Weighing changes to a nanobody against SPH13

How does a binder fit a surface that mixes positively charged arginines and lysines with broad aromatic rings and exposed backbone? This site on S-protein homolog 13 (SPH13) from Arabidopsis thaliana poses that problem for a ranked series of nanobody variants. All structures and binding outcomes here are computed, not measured.

Target sequence: GRLELKNEISGVASVRKAKLAVRCWSNEDDLGWNMLKPKQSRIWKFTTMNMWPFQKTEFRCQFRSGFGTTNEDVVTVFSVKDGFRKQCGVGGDECFWVAKRDGFYLRRIVKDGGGDSRKKYVDVLKSKWVWKW

Starting nanobody: QVQLQESGGGLVQAGGSLRLSCAASGFTFDDYAMGWYRQAPGKEREFVASSWWEGITKYADSVKGRFTISRDNAKNTVYLQMNSLKPEDTAVYYCARLEFDSRDWTYDYWGQGTQVTVSS

Here is the predicted structure of the unmutated complex.
């Protein structure tokens, strides 16, 4: 599986306002807080395990932006559960998330059935940035 | 090089008003959130208010409805209008510049402070 998280916050006068702090973890790894500058990505590649007694693969994140946080304090950004994987697109084993000026989006791959081999994307809003103070 | 200079403190009776000013220099003022913090004798410094871009403001619960933060980017100045002052508002008030630390917005510079004393 593959998880990508990209900071695409733009349309601001200063790159200082476009920073994104992210803390992501799985059952086995906690990478702590990291700063994503505009146009930077974090990419995780992993093997999915979904059988007892093996641990289920799930990644969760917290976000801090110059425009607030996500509505939920902790956002699940990848899970091996079928309902979650289908949200990421037809493959379901790769999830791509994008932070924009107005909020946090899931980028879904949408195939063109007309014979064009190029993949298209649709960005689906997960949460607007909100101020929680 | 970064300088923050507070002014406008003084002695005032309970129920009265004061307006604090903070003149900033040495940085691009428009790029930073600015805040006010206070410290009473024997207590830890506490957050009072902050002014962000796009008109966003934040207040401590203890001052909501009584204090108003504002900024004038043309004058590189942030203000704190304090109304309905109480004796428990007595403190040294500090202007602060906020910067994004590794996980949240915290101050990275603050001024020398201005004393506010509210008598009963």
């Amino acid at each position: 599986g593959r998880l990508e998280l990209k900071n695409e916050i733009s349309g601001v006068a200063s790159v200082r306002k476009a920073k994104l702090a992210v803390r992501c973890w799985s059952n086995e790894d906690d990478l702590g807080w990291n700063m994503l500058k505009p146009k930077q990505s974090r990419i995780w590649k992993f093997t999915t395990m979904n059988m007892w007694p093996f641990q289920k693969t799930e990644f969760r994140c917290q976000f801090r932006s110059g425009f607030g946080t996500t509505n939920e304090d902790v956002v699940t950004v990848f899970s091996v559960k079928d309902g979650f994987r289908k949200q990421c697109g037809v493959g379901g084993d790769e999830c791509f998330w994008v932070a924009k000026r107005d909020g946090f989006y899931l980028r879904r791959i949408v195939k063109d059935g007309g014979g064009d081999s190029r993949k298209k994307y649709v960005d689906v809003l997960k949460s607007k940035w909100v101020w929680k103070w | 090089q970064v300088q923050l200079q507070e002014s406008g403190g003084g002695l005032v009776q309970a129920g009265g008003s004061l307006r604090l000013s903070c003149a900033a220099s040495g940085f691009t003022f428009d790029d930073y959130a600015m805040g006010w913090y206070r410290q009473a004798p024997g207590k830890e410094r506490e957050f009072v208010a902050s002014s962000w871009w796009e008109g966003i403001t934040k207040y401590a619960d203890s001052v909501k409805g009584r204090f108003t933060i504002s900024r004038d980017n043309a004058k590189n100045t942030v203000y704190l209008q304090m109304n309905s002052l109480k004796p428990e508002d007595t403190a040294v008030y500090y202007c602060a510049r906020l910067e994004f630390d590794s996980r949240d917005w915290t101050y990275d510079y603050w001024g020398q402070g201005t004393q506010v004393t509210v008598s009963s």

Numbering runs sequentially along each chain and follows no antibody scheme. The starting nanobody, which meets the target through its three binding loops, CDR1 to CDR3, is the current lead until a mutant outranks it.

1. Is lysine in place of the binder's Trp52 good or bad for binding? Result: bad, by prediction. In the current lead, this CDR2 tryptophan rests against target Trp131, whereas the mutant finds no reliable binding position. A charged tip may be costly to bury there.

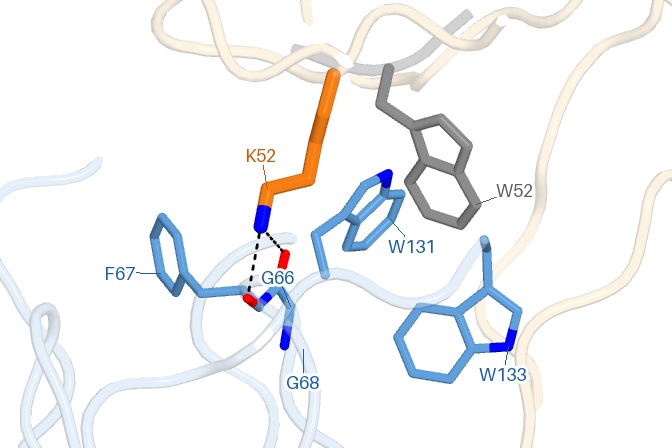
Lysine in place of Trp52 near target Gly66, Phe67, Trp131 and Trp133, with the old side chain gray, the new one orange and target residues blue. Throughout, dashed lines are the polar contacts of just the one model drawn; the text counts only contacts that most of the models share.

2. What is the expected outcome of methionine in place of Asp101? Result: binding is likely impaired relative to the current lead. This CDR3 aspartate only grazes target Met35, yet the mutant cannot be placed with confidence. The contacts do not explain the loss.

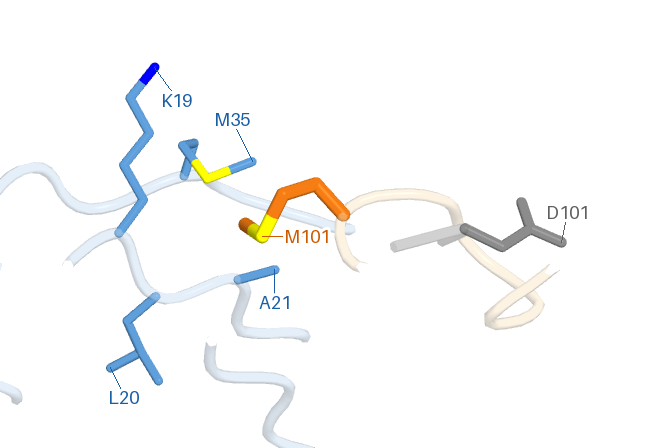
Methionine in place of Asp101 near target Lys19, Ala21 and Met35, with the old binder laid onto the new pose.

3. Does binding stay intact with serine in place of Trp52? Result: yes, and it is predicted to improve. Serine still touches target Trp131. Binder Asp31 leaves target Ser14, gaining a salt bridge to Lys17 and a backbone hydrogen bond to Arg16, while binder Tyr32 and Glu99 lose some contact with Arg16. A small, neutral residue may let the loops settle as neither tryptophan nor lysine can. This mutant becomes the current lead.

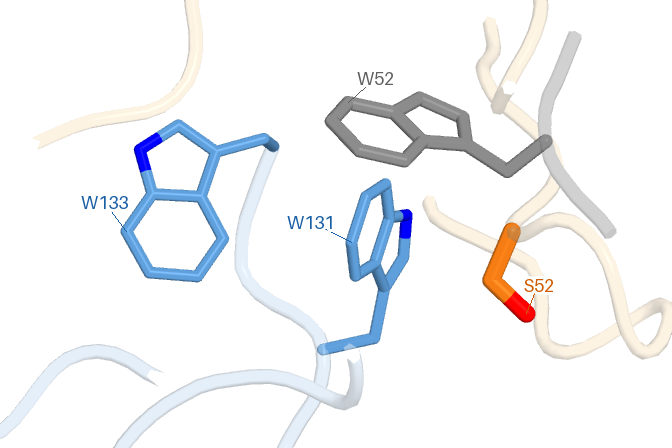
Serine in place of Trp52, with target Trp131 and Trp133.

4. Should you expect valine in place of Ala33, leucine in place of Ser50 and tryptophan in place of Lys58 to alter binding? Result: yes, predicted binding is far worse. In the current lead, Ala33 in CDR1 touches target Trp131. In CDR2, Ser50 hydrogen-bonds to target Trp131 and the Trp133 backbone, and Lys58 to the target's Lys132 backbone. The mutant forms no convincing complex. Three larger side chains may crowd this patch, but none can be blamed alone.

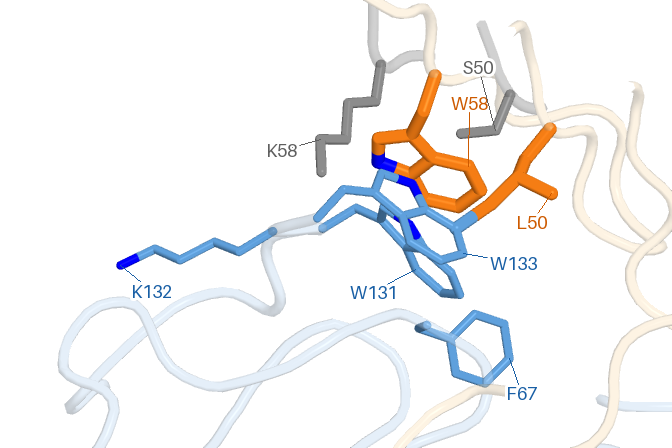
Tryptophan in place of Lys58 and leucine in place of Ser50, with target Phe67, Trp131, Lys132 and Trp133.

5. Which should bind more tightly, the current lead or a mutant with valine in place of Lys58 and isoleucine in place of Trp105? Result: probably the current lead, according to the prediction. Both new residues touch the target, but neither side chain can hydrogen-bond. Lys58's bond to the target backbone at Lys132 disappears, as does that of Trp105, in CDR3, at Ser65. Binder Asp31 also loses its salt bridge. These losses may outweigh gains such as binder Phe47 meeting target Trp133.

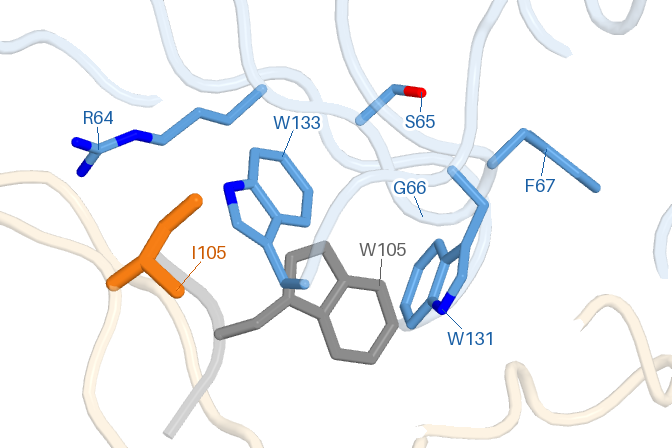
Isoleucine in place of Trp105, with target Arg64, Ser65, Gly66, Trp131 and Trp133.

6. Good or bad for binding: glutamate in place of Asp31, methionine in place of Glu54 and isoleucine in place of Asp104? Result: bad, with a large predicted loss. The original acids, one from each loop, pair with target Lys17, Arg101 and Arg64 respectively. The mutant has no dependable placement. Removing two charges and shifting another plausibly spoils the match to this basic surface, though their separate effects are unresolved.

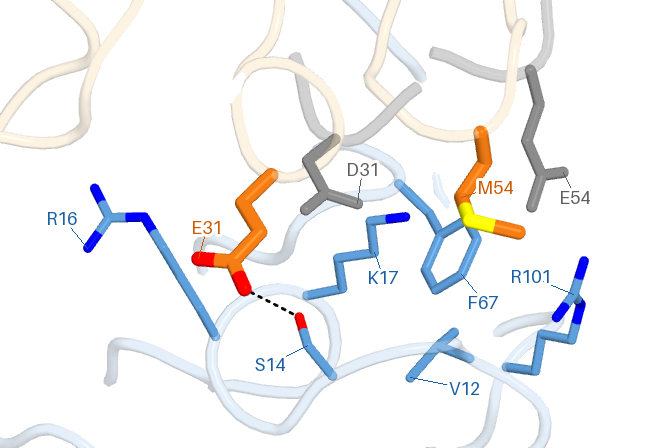
Glutamate in place of Asp31 and methionine in place of Glu54, with target Arg16, Lys17, Phe67 and Arg101.

7. What is the expected outcome of isoleucine in place of Ser51, serine in place of Ile56 and tyrosine in place of Lys58? Result: binding is likely improved relative to the current lead. Within CDR2, position 51 still only brushes target Trp131, and position 56 still leans on it. Tyr58 gives up lysine's hydrogen bond but spans target Trp131, Lys132 and Trp133. Binder Phe47, in the framework, reaches Trp133, while binder Asp30 and Tyr107 lose hydrogen bonds. Broader aromatic packing may help, but the credit belongs to the trio, and all three changes carry forward.

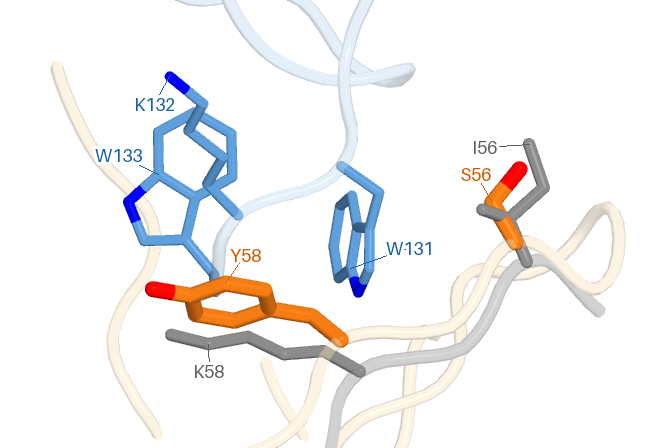
Tyrosine in place of Lys58 and serine in place of Ile56, with target Trp131, Lys132 and Trp133.

8. Does binding stay intact with serine in place of Ile51 and alanine in place of Phe100? Result: no, it is predicted to weaken greatly. Phe100 in CDR3 lies against target Lys19, Arg64, Ser65 and Gly66. The mutant docks differently, with Ala100 skimming target Gly83, Gln87 and Lys126, and Ser51 making no consistent contact. Earlier leads tolerate Ser51, so the missing ring is the likelier cause.

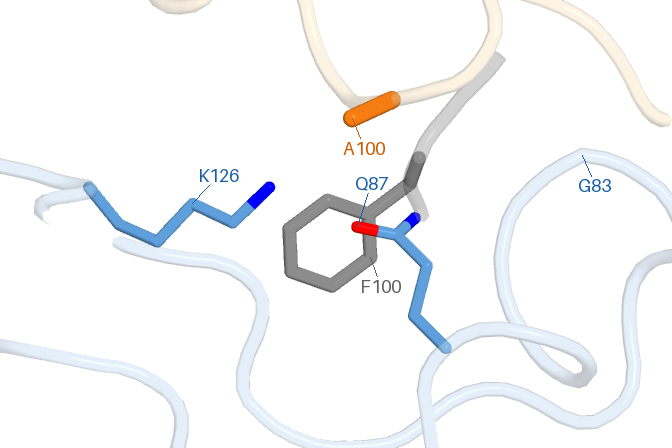
Alanine in place of Phe100 near target Gly83, Gln87 and Lys126, with the old binder laid onto the new pose.

9. Should you expect tryptophan in place of Ser50 and serine in place of Ile51 to alter binding? Result: yes, modelled binding is far worse. Ile51 hardly meets the target, but Ser50 hydrogen-bonds to its Trp131 and Trp133. No trustworthy complex emerges for the mutant. A bulky ring probably cannot fit where the small hydroxyl sits, although that change is not tested alone.

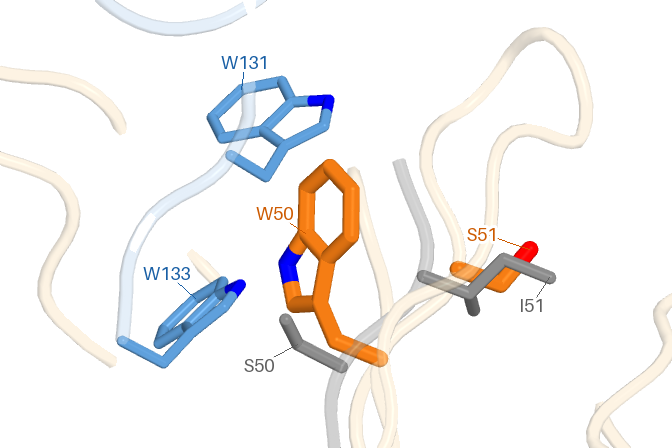
Tryptophan in place of Ser50 and serine in place of Ile51, with target Trp131 and Trp133.

10. Which should bind more tightly, the current lead or a mutant with serine in place of Ile51 and tyrosine in place of Phe100? Result: the current lead, by prediction. The nanobody shifts, leaving Ser51 without a steady partner. Tyr100 abandons the patch around target Lys19 for one including Phe84 and Trp97, and hydrogen-bonds to the Thr76 backbone. Even an added hydroxyl may suit the original patch poorly, though the change at 51 could contribute.

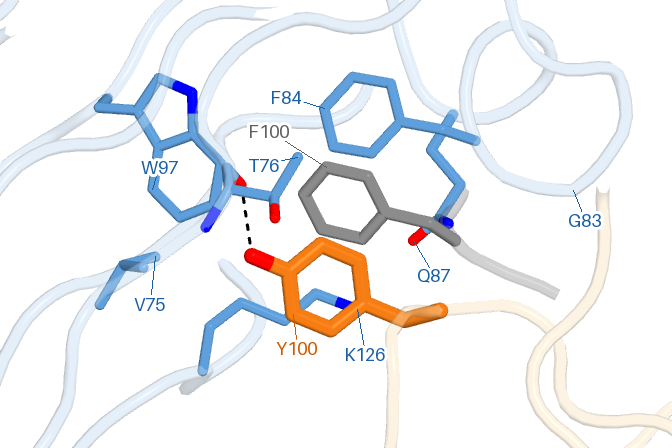
Tyrosine in place of Phe100 near target Thr76, Phe84, Gln87 and Trp97, with the old binder laid onto the new pose.

11. Is threonine in place of Arg103 good or bad for binding? Result: good, by prediction. This CDR3 arginine touches only target Trp33. Threonine nestles against target Ala21, Trp33, Asn34 and Met35, and its backbone hydrogen-bonds to Arg64. Binder Trp53 and Phe100 gain hydrogen bonds to target Gly66 and Lys19 respectively. A compact, uncharged residue may allow a closer approach to this positive surface. The change joins the current lead.

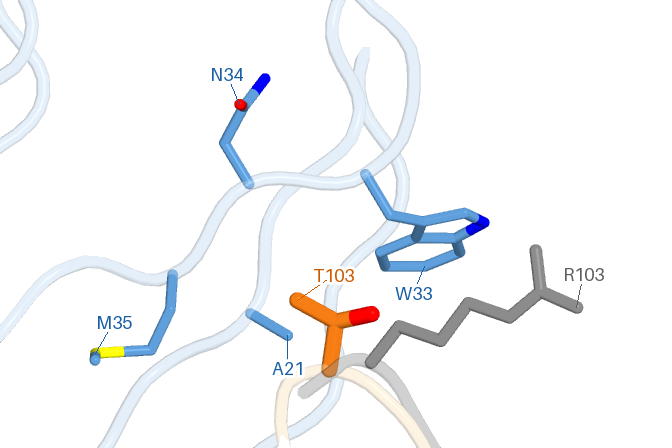
Threonine in place of Arg103, with target Ala21, Trp33, Asn34 and Met35.

12. What is the expected outcome of tryptophan in place of Asp31? Result: binding is likely much impaired relative to the current lead. Asp31 forms a salt bridge with target Lys17 and a backbone hydrogen bond to Arg16, and the mutant has no clear docking position. This lone change shows that the position matters, perhaps through charge, size or both.

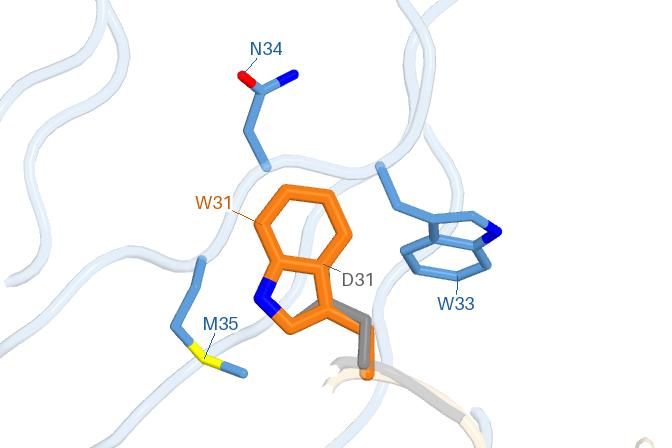
Tryptophan in place of Asp31 near target Trp33, Asn34 and Met35, with the old binder laid onto the new pose.

13. Does binding stay intact with tyrosine in place of Asp31, methionine in place of Ser50 and aspartate in place of Glu54? Result: no, computed binding weakens sharply. The original residues make polar contacts with target Lys17, Trp131 and Arg101 respectively, and the mutant lacks a credible fit. Bulk at 31 and 50 is suspect, as in earlier mutants, but no single cause is isolated.

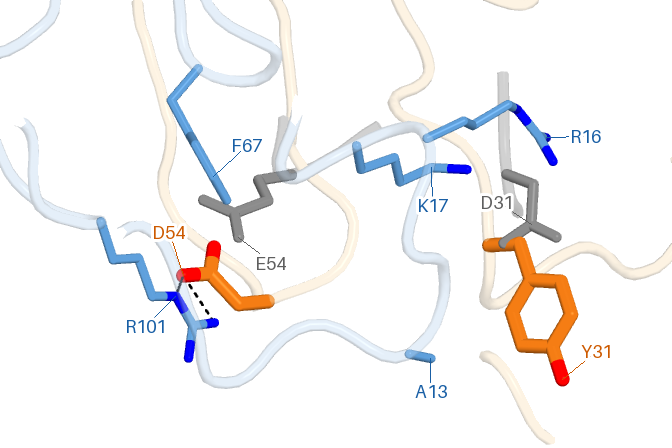
Tyrosine in place of Asp31 and aspartate in place of Glu54, with target Arg16, Lys17, Phe67 and Arg101.

14. Should you expect phenylalanine in place of Glu54 to alter binding? Result: no, predicted binding stays about the same. The salt bridge to target Arg101 goes, while contact with target Phe67 remains, and neighbouring contacts shift. Ring-to-ring packing may compensate, or the bridge may contribute little. The current lead keeps Glu54.

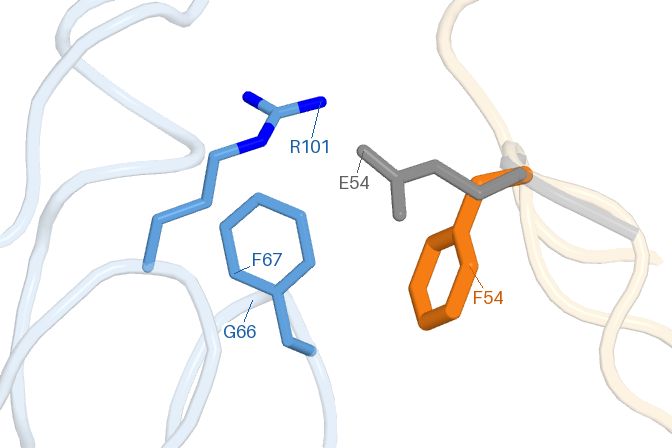
Phenylalanine in place of Glu54, with target Gly66, Phe67 and Arg101.

The best design overall is mutant 11, carrying Ile51, Ser52, Ser56, Tyr58 and Thr103. Its predicted binding is far better than the starting nanobody's, and its interface is modelled with moderate confidence.

Final sequence: QVQLQESGGGLVQAGGSLRLSCAASGFTFDDYAMGWYRQAPGKEREFVASISWEGSTYYADSVKGRFTISRDNAKNTVYLQMNSLKPEDTAVYYCARLEFDSTDWTYDYWGQGTQVTVSS

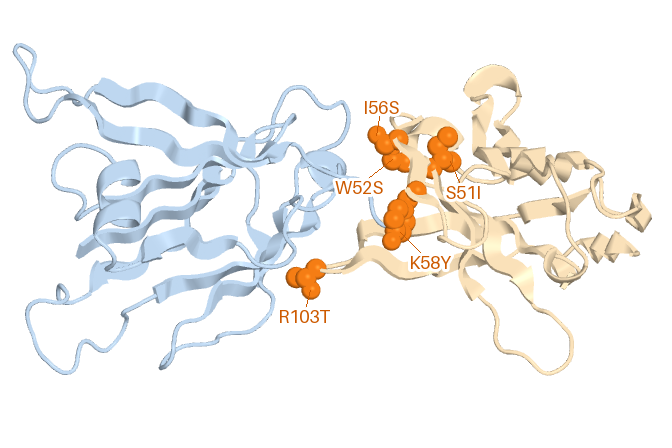
The final complex, with the target pale blue, the binder pale orange and side chains that differ from the start as orange spheres.

What does this target want from a binder? The predictions favor aspartate at binder position 31, facing target Lys17. Binder Glu99 and Asp104 pair with target Arg16 and Arg64, though neither is tested alone, while position 54 accepts glutamate or phenylalanine. Around target Trp131 and Trp133, the favored arrangement is small serines at 50, 52 and 56 beside an aromatic Tyr58. In CDR3, the predictions favor a phenyl ring at 100, aspartate at 101, a compact threonine at 103 and, less certainly, tryptophan at 105. They argue against bulky residues at 31 and probably 50, lysine at 52, methionine at 101, and combinations that replace Phe100 or strip several acids at once.